A phenylalanine on a helix of the target, the small subunit of acetolactate synthase from an Acidobacteriota bacterium, marks the site where this nanobody is modelled to sit. The structures and the shifts in binding described here are all computed, and none has been measured.

Target sequence: MRHTLSIVVENRVGELSRIVGLFSARGFNIESLTVAEGLDRDISRVTLVTTGDDRTIEQITRQLDKQIRVLNVEDMTALKHIEREMLLIKVRAPAGPARQEVLSLVSVFRAKVVDICDSGLIIETTGNWDKVNALLELLKPLGVVEIVRTGVVAMARLSERGFDEEVCEEEIAV

Starting nanobody: DVQLQASGGGSVQAGGSLRLSCVASQNVLSSYVAGWYRQVPGSQRERVALITDDGTDYAGSVEGRFTISRDNAKNSIYLQMNNLKPEDSAVYYCRAFKGGHYWGQGTQVTVSS

Predicted complex (target, then binder):
Amino acid sequence: MRHTLSIVVENRVGELSRIVGLFSARGFNIESLTVAEGLDRDISRVTLVTTGDDRTIEQITRQLDKQIRVLNVEDMTALKHIEREMLLIKVRAPAGPARQEVLSLVSVFRAKVVDICDSGLIIETTGNWDKVNALLELLKPLGVVEIVRTGVVAMARLSERGFDEEVCEEEIAV
Amino acid sequence: DVQLQASGGGSVQAGGSLRLSCVASQNVLSSYVAGWYRQVPGSQRERVALITDDGTDYAGSVEGRFTISRDNAKNSIYLQMNNLKPEDSAVYYCRAFKGGHYWGQGTQVTVSS
């Protein structure tokens, strides 16, 4: 099963390697990994997406939670959460029907053309897994030649984690 | 596990109307994007209409005549087909894009001149 983990860690040399090592030692493939500083520059958030046995992922999560420099581990899969990934997609679509279809998909997905020439274009899109993969699947027969992606970031919805330890009473899907 | 049930096909004279429905057994049609496709024997499936949270898109051959809509409460999408032409005759399929892609069983539309 696919798991999205959020790991808050002190920003020290070697901490990322230790986190990745726990997954590698168990033969897990990391599908996506993002790391960036949070509000406190000495604290980083790692968002890690992996597929594996649920029981083994629970064991790794508990091991991570016991690491001295790991401040928090959360399996976002068990929570209502927002996830986002940005993609750049290069499409070989010269002027004509193929380009028109690409531009139509860009419009209906609210994506952006960020570069264009006679032979093709580059599209920027941001969204959750379903949105970005649907756009990519629809673009593939039109001539996708390259993609670059950031990896996933995730945050619990306000109905799960509100303010001052309170949750928000109403959900607004975006 | 996930089942998409398409219905509403049938025979109609040119200029007539039909309304297709697709109901899912799980909440897969309320994801960001869903759509309708059609296939004439010996041809590849072609996209007829898409609906996303941000809008709709139609094949040029059906624009102005077909309208896609979605009812998230019923986990359903619809295709209203007006001013039907013989070239609209095909098997129509619904498609969902959540966690992968899912196809409904087709419903036959036959338009006679």
């Amino acid at each position: 099963m696919r798991h999205t983990l959020s790991i808050v860690v002190e920003n020290r040399v070697g901490e990322l390697s230790r986190i990745v090592g726990l997954f590698s030692a168990r033969g897990f493939n990391i599908e996506s990994l993002t790391v960036a500083e949070g509000l406190d520059r000495d604290i980083s958030r790692v968002t890690l997406v992996t597929t594996g046995d649920d029981r083994t992922i629970e064991q790794i999560t508990r091991q991570l939670d016991k690491q001295i420099r790991v401040l928090n581990v959360e399996d976002m899969t068990a929570l209502k959460h927002i996830e986002r990934e940005m993609l750049l997609i290069k499409v070989r679509a010269p002027a004509g029907p193929a380009r028109q279809e690409v531009l139509s998909l860009v419009s209906v997905f609210r994506a952006k053309v960020v570069d264009i020439c006679d032979s093709g274009l580059i599209i920027e899109t941001t969204g959750n897994w379903d949105k970005v993969n649907a756009l990519l699947e629809l673009l593939k027969p039109l001539g996708v030649v390259e993609i670059v992606r950031t990896g996933v970031v995730a945050m619990a919805r306000l109905s799960e984690r509100g303010f001052d330890e309170e949750v928000c009473e109403e959900e607004i899907a975006v | 596990d996930v089942q998409l049930q398409a219905s509403g096909g049938g025979s109609v004279q040119a200029g007539g109307s039909l309304r297709l429905s697709c109901v899912a057994s799980q909440n897969v049609l309320s994801s960001y994007v869903a759509g309708w496709y059609r296939q004439v024997p010996g041809s590849q499936r072609e996209r007829v209409a898409l609906i996303t949270d941000d809008g709709t898109d139609y094949a040029g051959s059906v624009e102005g005549r077909f309208t896609i809509s979605r009812d998230n409460a019923k986990n359903s999408i619809y295709l209203q087909m007006n001013n039907l032409k013989p070239e609209d005759s095909a098997v129509y399929y619904c498609r969902a894009f959540k966690g992968g892609h899912y196809w409904g069983q087709g419903t036959q539309v036959t338009v006679s001149s």

Numbering runs sequentially along each chain, without an antibody scheme. The phenylalanine is target Phe109, and the binder's Tyr32, Val33 and Thr52 gather around it. Binder Arg47 and Asp54 form salt bridges with target Glu101 and Arg110, respectively, while CDR3 meets a second helix. Each trial changes the parent, the best binder design so far.

## Trial 1: Lys98 and Gly99

In CDR3, Lys98 grazes target Asp130, and the backbone of Gly99 hydrogen-bonds to it. What follows from changing Lys98 to Ser and Gly99 to Leu?

The variant is predicted to bind far more weakly, and it cannot be placed reliably on the target. Leucine may disfavor a backbone shape that glycine allows, but the effects of the two changes cannot be separated.

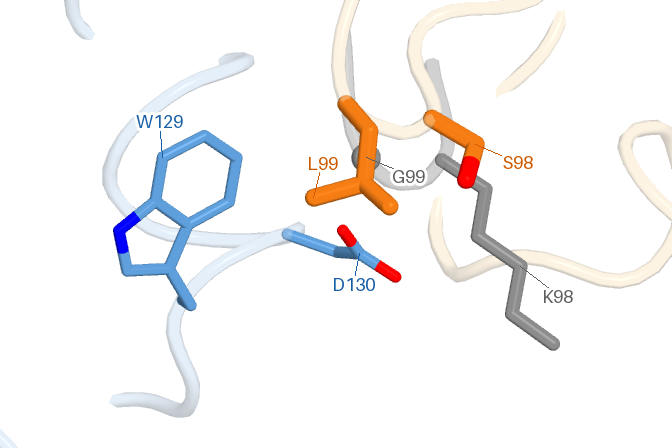
Lys98 to Ser and Gly99 to Leu, with old side chains in gray, new ones in orange, and target Trp129 and Asp130 in blue. In every panel, a dashed line is a polar contact in that particular model; the discussion ignores those that don't recur across predictions.

## Trial 2: Val33

Val33, in CDR1, rests against target Phe109. How does Val33 to Ile, which adds one carbon, fare?

It gives a much poorer predicted binder, with no dependable bound arrangement. The space beside Phe109 may be sensitive to shape, though there are no contacts to confirm this.

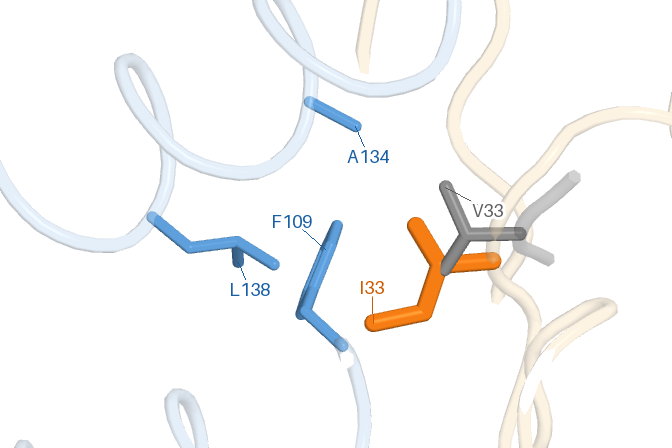
Val33 to Ile, with target Phe109, Ala134 and Leu138.

## Trial 3: Arg95

Arg95, at the base of CDR3, only brushes target Leu138. What does Arg95 to Leu do?

The predicted effect is negative. Leucine makes the same faint contact with Leu138, so the contacts do not explain the loss.

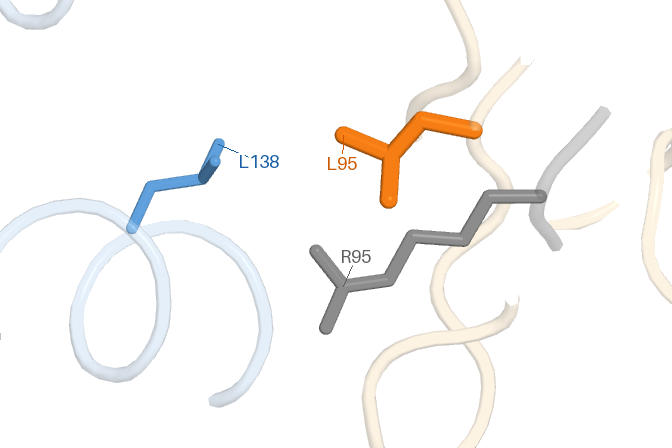
Arg95 to Leu beside target Leu138.

## Trial 4: Val33

The parent still has valine against target Phe109. What if the change is Val33 to Leu?

Predicted binding is about the same, and the parent stays. Leucine keeps the Phe109 contact and also reaches target Ala134 and Leu138, while binder Phe97 leaves Leu138 for target Trp129, Asn133 and Glu137. Leucine branches farther from the backbone than isoleucine, which may make its extra carbon easier to accommodate.

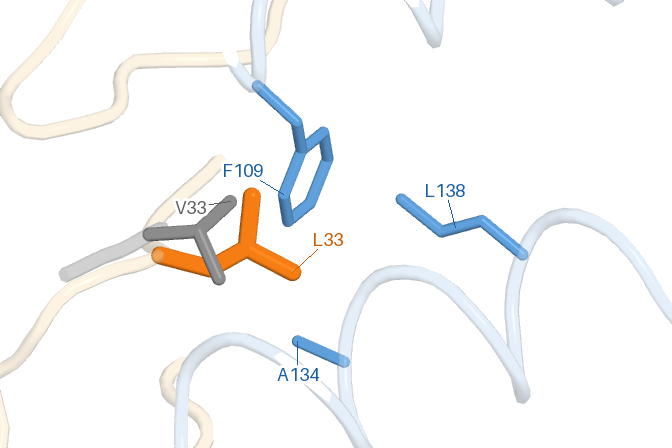
Val33 to Leu among target Phe109, Ala134 and Leu138.

## Trial 5: Asp57 and Phe97

Asp57, in CDR2, hydrogen-bonds to target Ser104 and lies against Val108, while Phe97, in CDR3, covers target Ala134 and Leu138. What comes of pairing Asp57 to Tyr with Phe97 to His?

This design is expected to be a much weaker binder, and its position on the target is uncertain. Histidine may be too polar for that patch, or tyrosine too bulky for its place; either could be responsible.

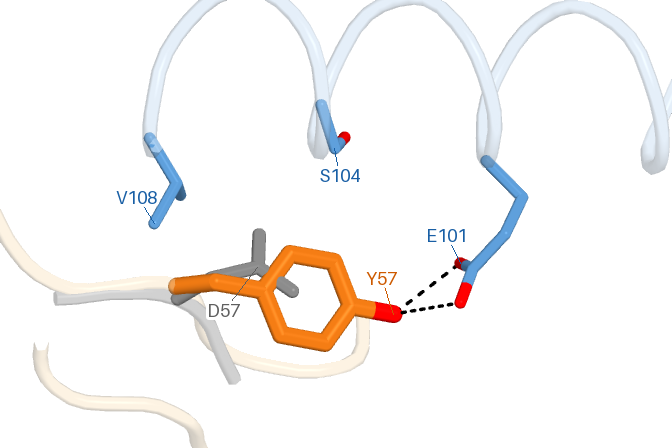
Asp57 to Tyr, with target Glu101, Ser104 and Val108.

## Trial 6: Val33

How does Val33 to Asp affect the binder, given that the valine meets the ring of target Phe109?

The predicted effect is strongly negative, and no credible complex emerges. Burying a carboxylate against an aromatic ring probably costs it water without supplying a polar partner.

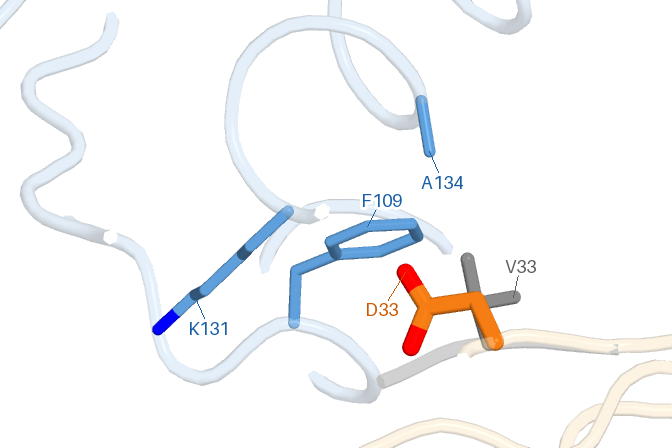
Val33 to Asp, overlaid on the parent's pose, with target Phe109, Lys131 and Ala134.

## Trial 7: Leu50 and Phe97

Leu50, in CDR2, lightly touches target Leu105 and Leu138, and binder Phe97 lies on target Ala134 and Leu138. What happens with Leu50 to Asp plus Phe97 to Ile?

The result is a far poorer predicted binder that lacks a trustworthy placement. A charge near two leucines and the loss of an aromatic ring are both plausible causes, and this trial cannot apportion them.

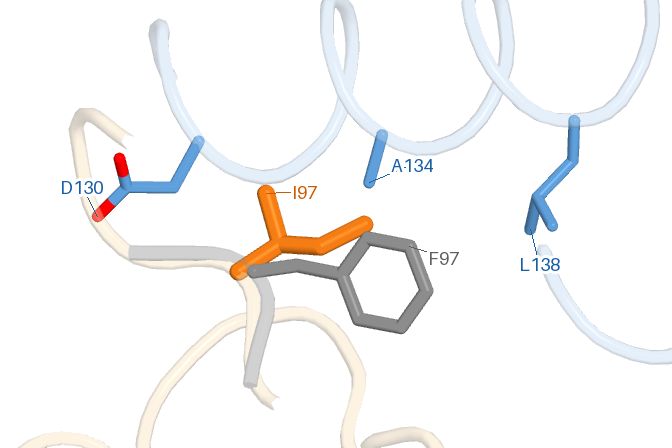
Phe97 to Ile, overlaid on the parent's pose, with target Asp130, Ala134 and Leu138.

## Trial 8: Asp54

Asp54, in CDR2, lies against target Arg110 and forms a salt bridge with it. What is the effect of Asp54 to Trp?

The variant is predicted to bind more weakly. Tryptophan spreads over target Val108, Phe109, Arg110 and Lys131 but cannot form the salt bridge. Near these basic side chains, charge pairing seems to be worth more than added surface.

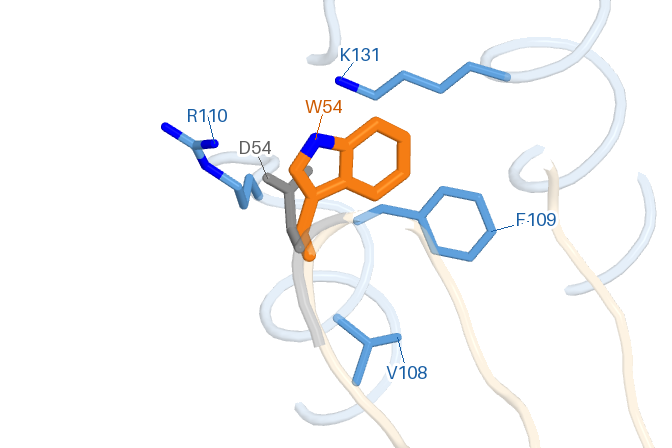
Asp54 to Trp, with target Val108, Phe109, Arg110 and Lys131.

## Trial 9: Leu50

Binder Leu50 skims target Leu105 and Leu138. What does Leu50 to Asn do by itself?

It has a large negative predicted effect, leaving no well-defined complex. Even an uncharged polar group appears unwelcome here. Leucine may shield the nonpolar patch or support CDR2 in ways its light contacts do not reveal.

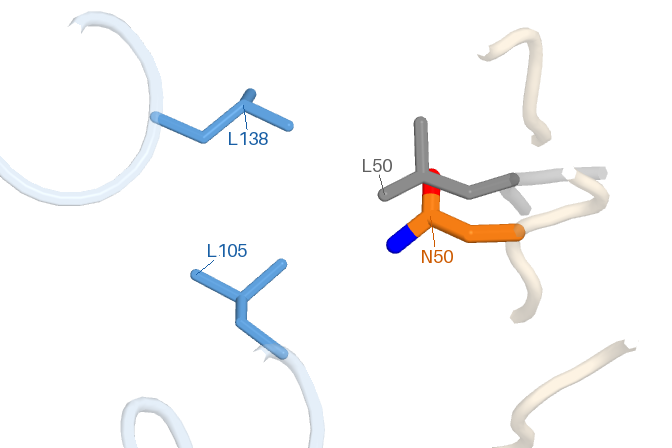
Leu50 to Asn near target Leu105 and Leu138.

## Trial 10: His101

The binder's His101, in CDR3, makes no consistent contact with the target. How does His101 to Phe turn out?

The variant is predicted to bind more tightly and becomes the parent. The new ring settles against target Asn133, Ala134 and Glu137. Being less polar than histidine, it probably suits the alanine and the carbon portions of its neighbors.

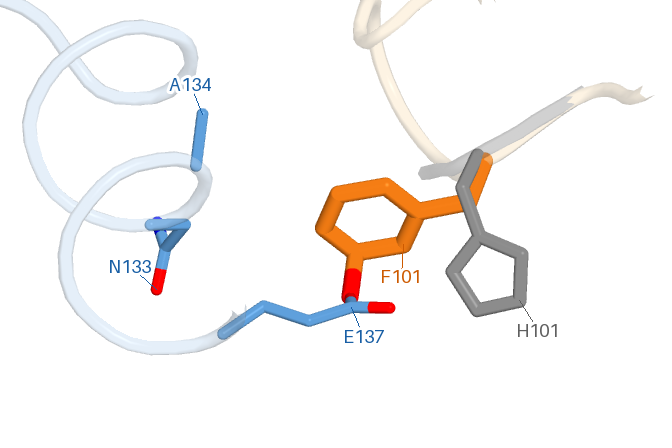
His101 to Phe, with target Asn133, Ala134 and Glu137.

## Trial 11: Gly55

Gly55, in CDR2, just reaches target Val108. What results from Gly55 to Tyr?

This is expected to be a much weaker binder than the parent. Tyrosine contacts target Val108 and Arg110, and binder Arg47 gains target Leu105, but binder Thr52 loses its packing against target Phe109. The loop may need glycine's flexibility to seat Thr52.

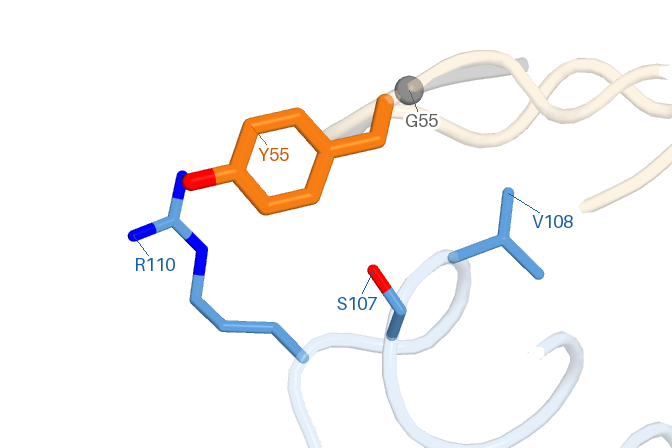
Gly55 to Tyr, with target Ser107, Val108 and Arg110.

## Trial 12: Val33

Back at the contact with target Phe109, what does Val33 to Pro bring?

The design is predicted to bind far more weakly, and how it would sit is unclear. Proline is nonpolar, but it restricts the backbone and removes an amide hydrogen, which may distort the end of CDR1.

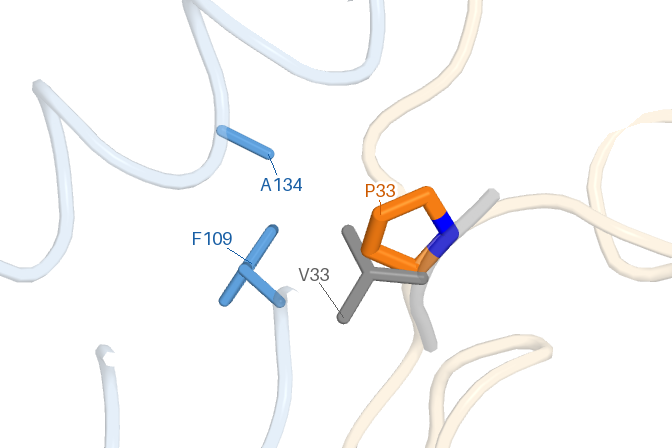
Val33 to Pro beside target Phe109 and Ala134.

## Trial 13: Phe97

The ring of binder Phe97 rests on target Ala134 and Leu138. How does Phe97 to Leu compare?

It makes a much poorer predicted binder, although leucine touches both residues. Binder Tyr32 loses its hydrogen bond to the target's Phe109 backbone, binder Arg95 loses a salt bridge that this parent makes with target Glu137, and binder Lys98 leaves target Asp130.

New packing by binder Tyr32 and Arg47 on target Asp130 and Glu101, respectively, does not compensate, nor does a salt bridge from binder Asp54 to target Lys131. A broad ring may be needed to seat CDR3 on this helix.

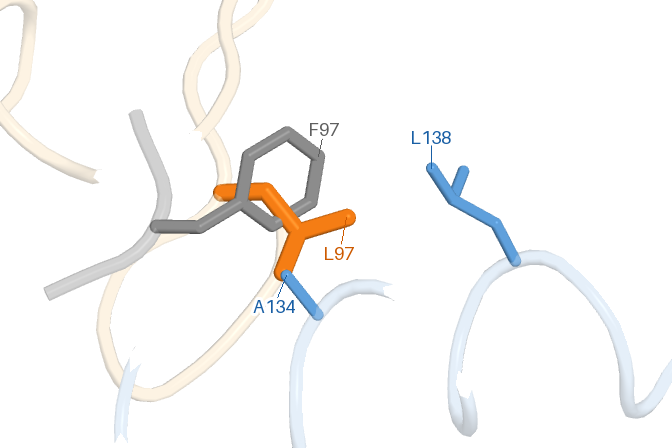
Phe97 to Leu, with target Ala134 and Leu138.

## Trial 14: Asp57

In the current parent, Asp57 lies against target Val108 without its earlier hydrogen bond to target Ser104. What does Asp57 to Val do?

The predicted effect is positive, and the change is carried forward. Valine keeps the Val108 contact, probably offering a better match to that nonpolar side chain than a carboxylate does. Elsewhere, binder Phe97 gains target Trp129, Asp130 and Asn133, while binder Arg95 loses its salt bridge to target Glu137 and binder Lys98 its contact with Asp130.

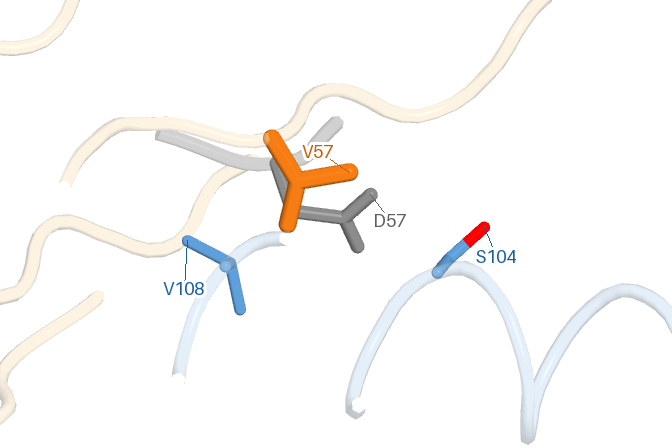
Asp57 to Val beside target Ser104 and Val108.

## Trial 15: Asp54

Binder Asp54 now forms salt bridges with both target Arg110 and Lys131. What happens with Asp54 to Glu, the same charge on a longer arm?

The variant is expected to be a weaker binder. Glutamate holds Arg110 but loses Lys131, suggesting that the shorter aspartate places its charge better between them.

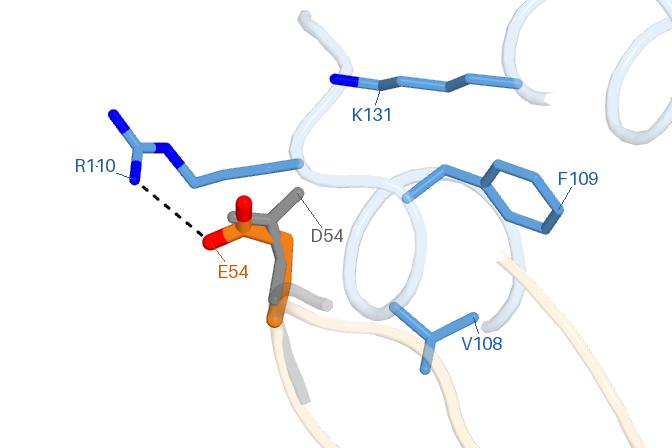
Asp54 to Glu, with target Val108, Phe109, Arg110 and Lys131.

## Trial 16: Phe97 and Gly100

In CDR3, Phe97 now meets target Trp129, Asp130, Asn133 and Ala134, while Gly100 grazes Trp129. What follows from Phe97 to Trp together with Gly100 to Gln?

The pair yields a better predicted binder, which becomes the parent. Trp97 keeps the old ring's contacts, adds target Glu137 and hydrogen-bonds to Asp130; Gln100 finds no lasting partner on the target. Binder Tyr32 gains packing on Asp130 and binder Val57 on target Ser104, while the hydrogen bonds from binder Tyr32 and Gly99 to the target are lost.

The larger ring, with its hydrogen-bond donor, offers a plausible explanation, but neither change is tested alone, so the credit belongs to the pair.

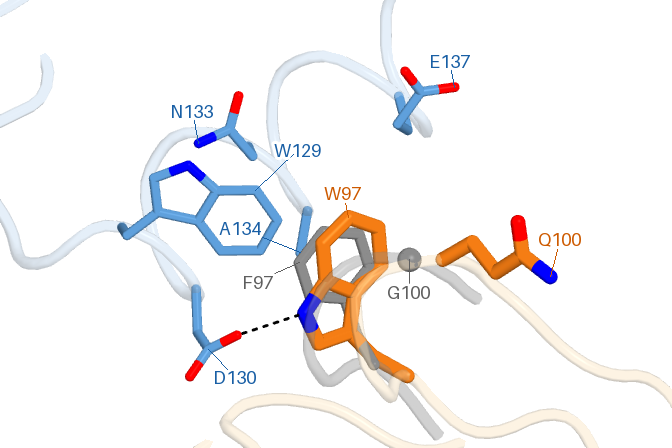
Phe97 to Trp and Gly100 to Gln, with target Trp129, Asp130, Asn133, Ala134 and Glu137.

## Trial 17: Leu50

Binder Leu50 makes glancing contact with target Leu105, Val108 and Leu138. How does Leu50 to Pro fare?

The variant is predicted to bind much more weakly, with no convincing bound structure, so the parent stays. Proline may disrupt the strand leading into CDR2 while removing leucine's nonpolar reach.

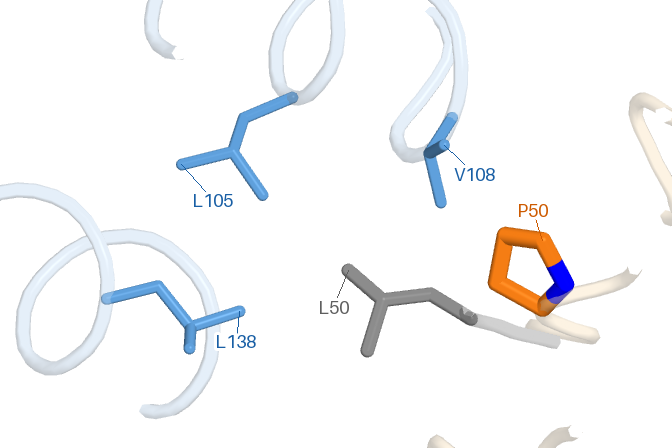
Leu50 to Pro, with target Leu105, Val108 and Leu138.

## The resulting design

The best design is that of trial 16, carrying Asp57 to Val, Phe97 to Trp, Gly100 to Gln and His101 to Phe. It is expected to be a much stronger binder than the starting nanobody, and its interface is modelled with confidence.

Final sequence: DVQLQASGGGSVQAGGSLRLSCVASQNVLSSYVAGWYRQVPGSQRERVALITDDGTVYAGSVEGRFTISRDNAKNSIYLQMNNLKPEDSAVYYCRAWKGQFYWGQGTQVTVSS

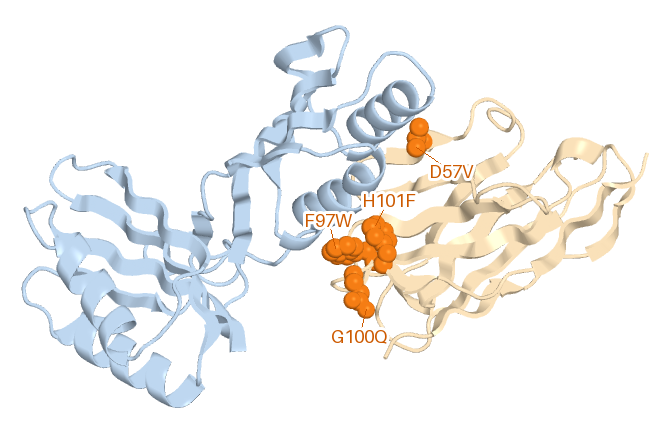
The final complex, with the target in pale blue, the binder in pale orange and the side chains that differ from the start as orange spheres.

## What this target wants from a binder

Along the target helix from Trp129 to Leu138, the predictions favor large aromatic side chains in CDR3. Binder Trp97, introduced alongside Gln100, lies along this helix and hydrogen-bonds to target Asp130, while binder Phe101 covers target Ala134, Glu137 and Leu138.

Around target Val108 and Phe109, they favor closely fitted nonpolar residues: valine at binder position 57 and valine or leucine at 33. Aspartate at binder position 54 is preferred to glutamate or tryptophan, pairing with target Arg110 and Lys131. Binder Tyr32, Thr52 and Arg47 also carry the interface, though no trial tests alternatives to them.

The predictions also favor keeping the binder's Leu50 and Gly55, despite their light contacts, and its Arg95. They argue against isoleucine, aspartate or proline at 33, a polar residue or proline at 50, leucine at 97, and the combination of Ser98 with Leu99.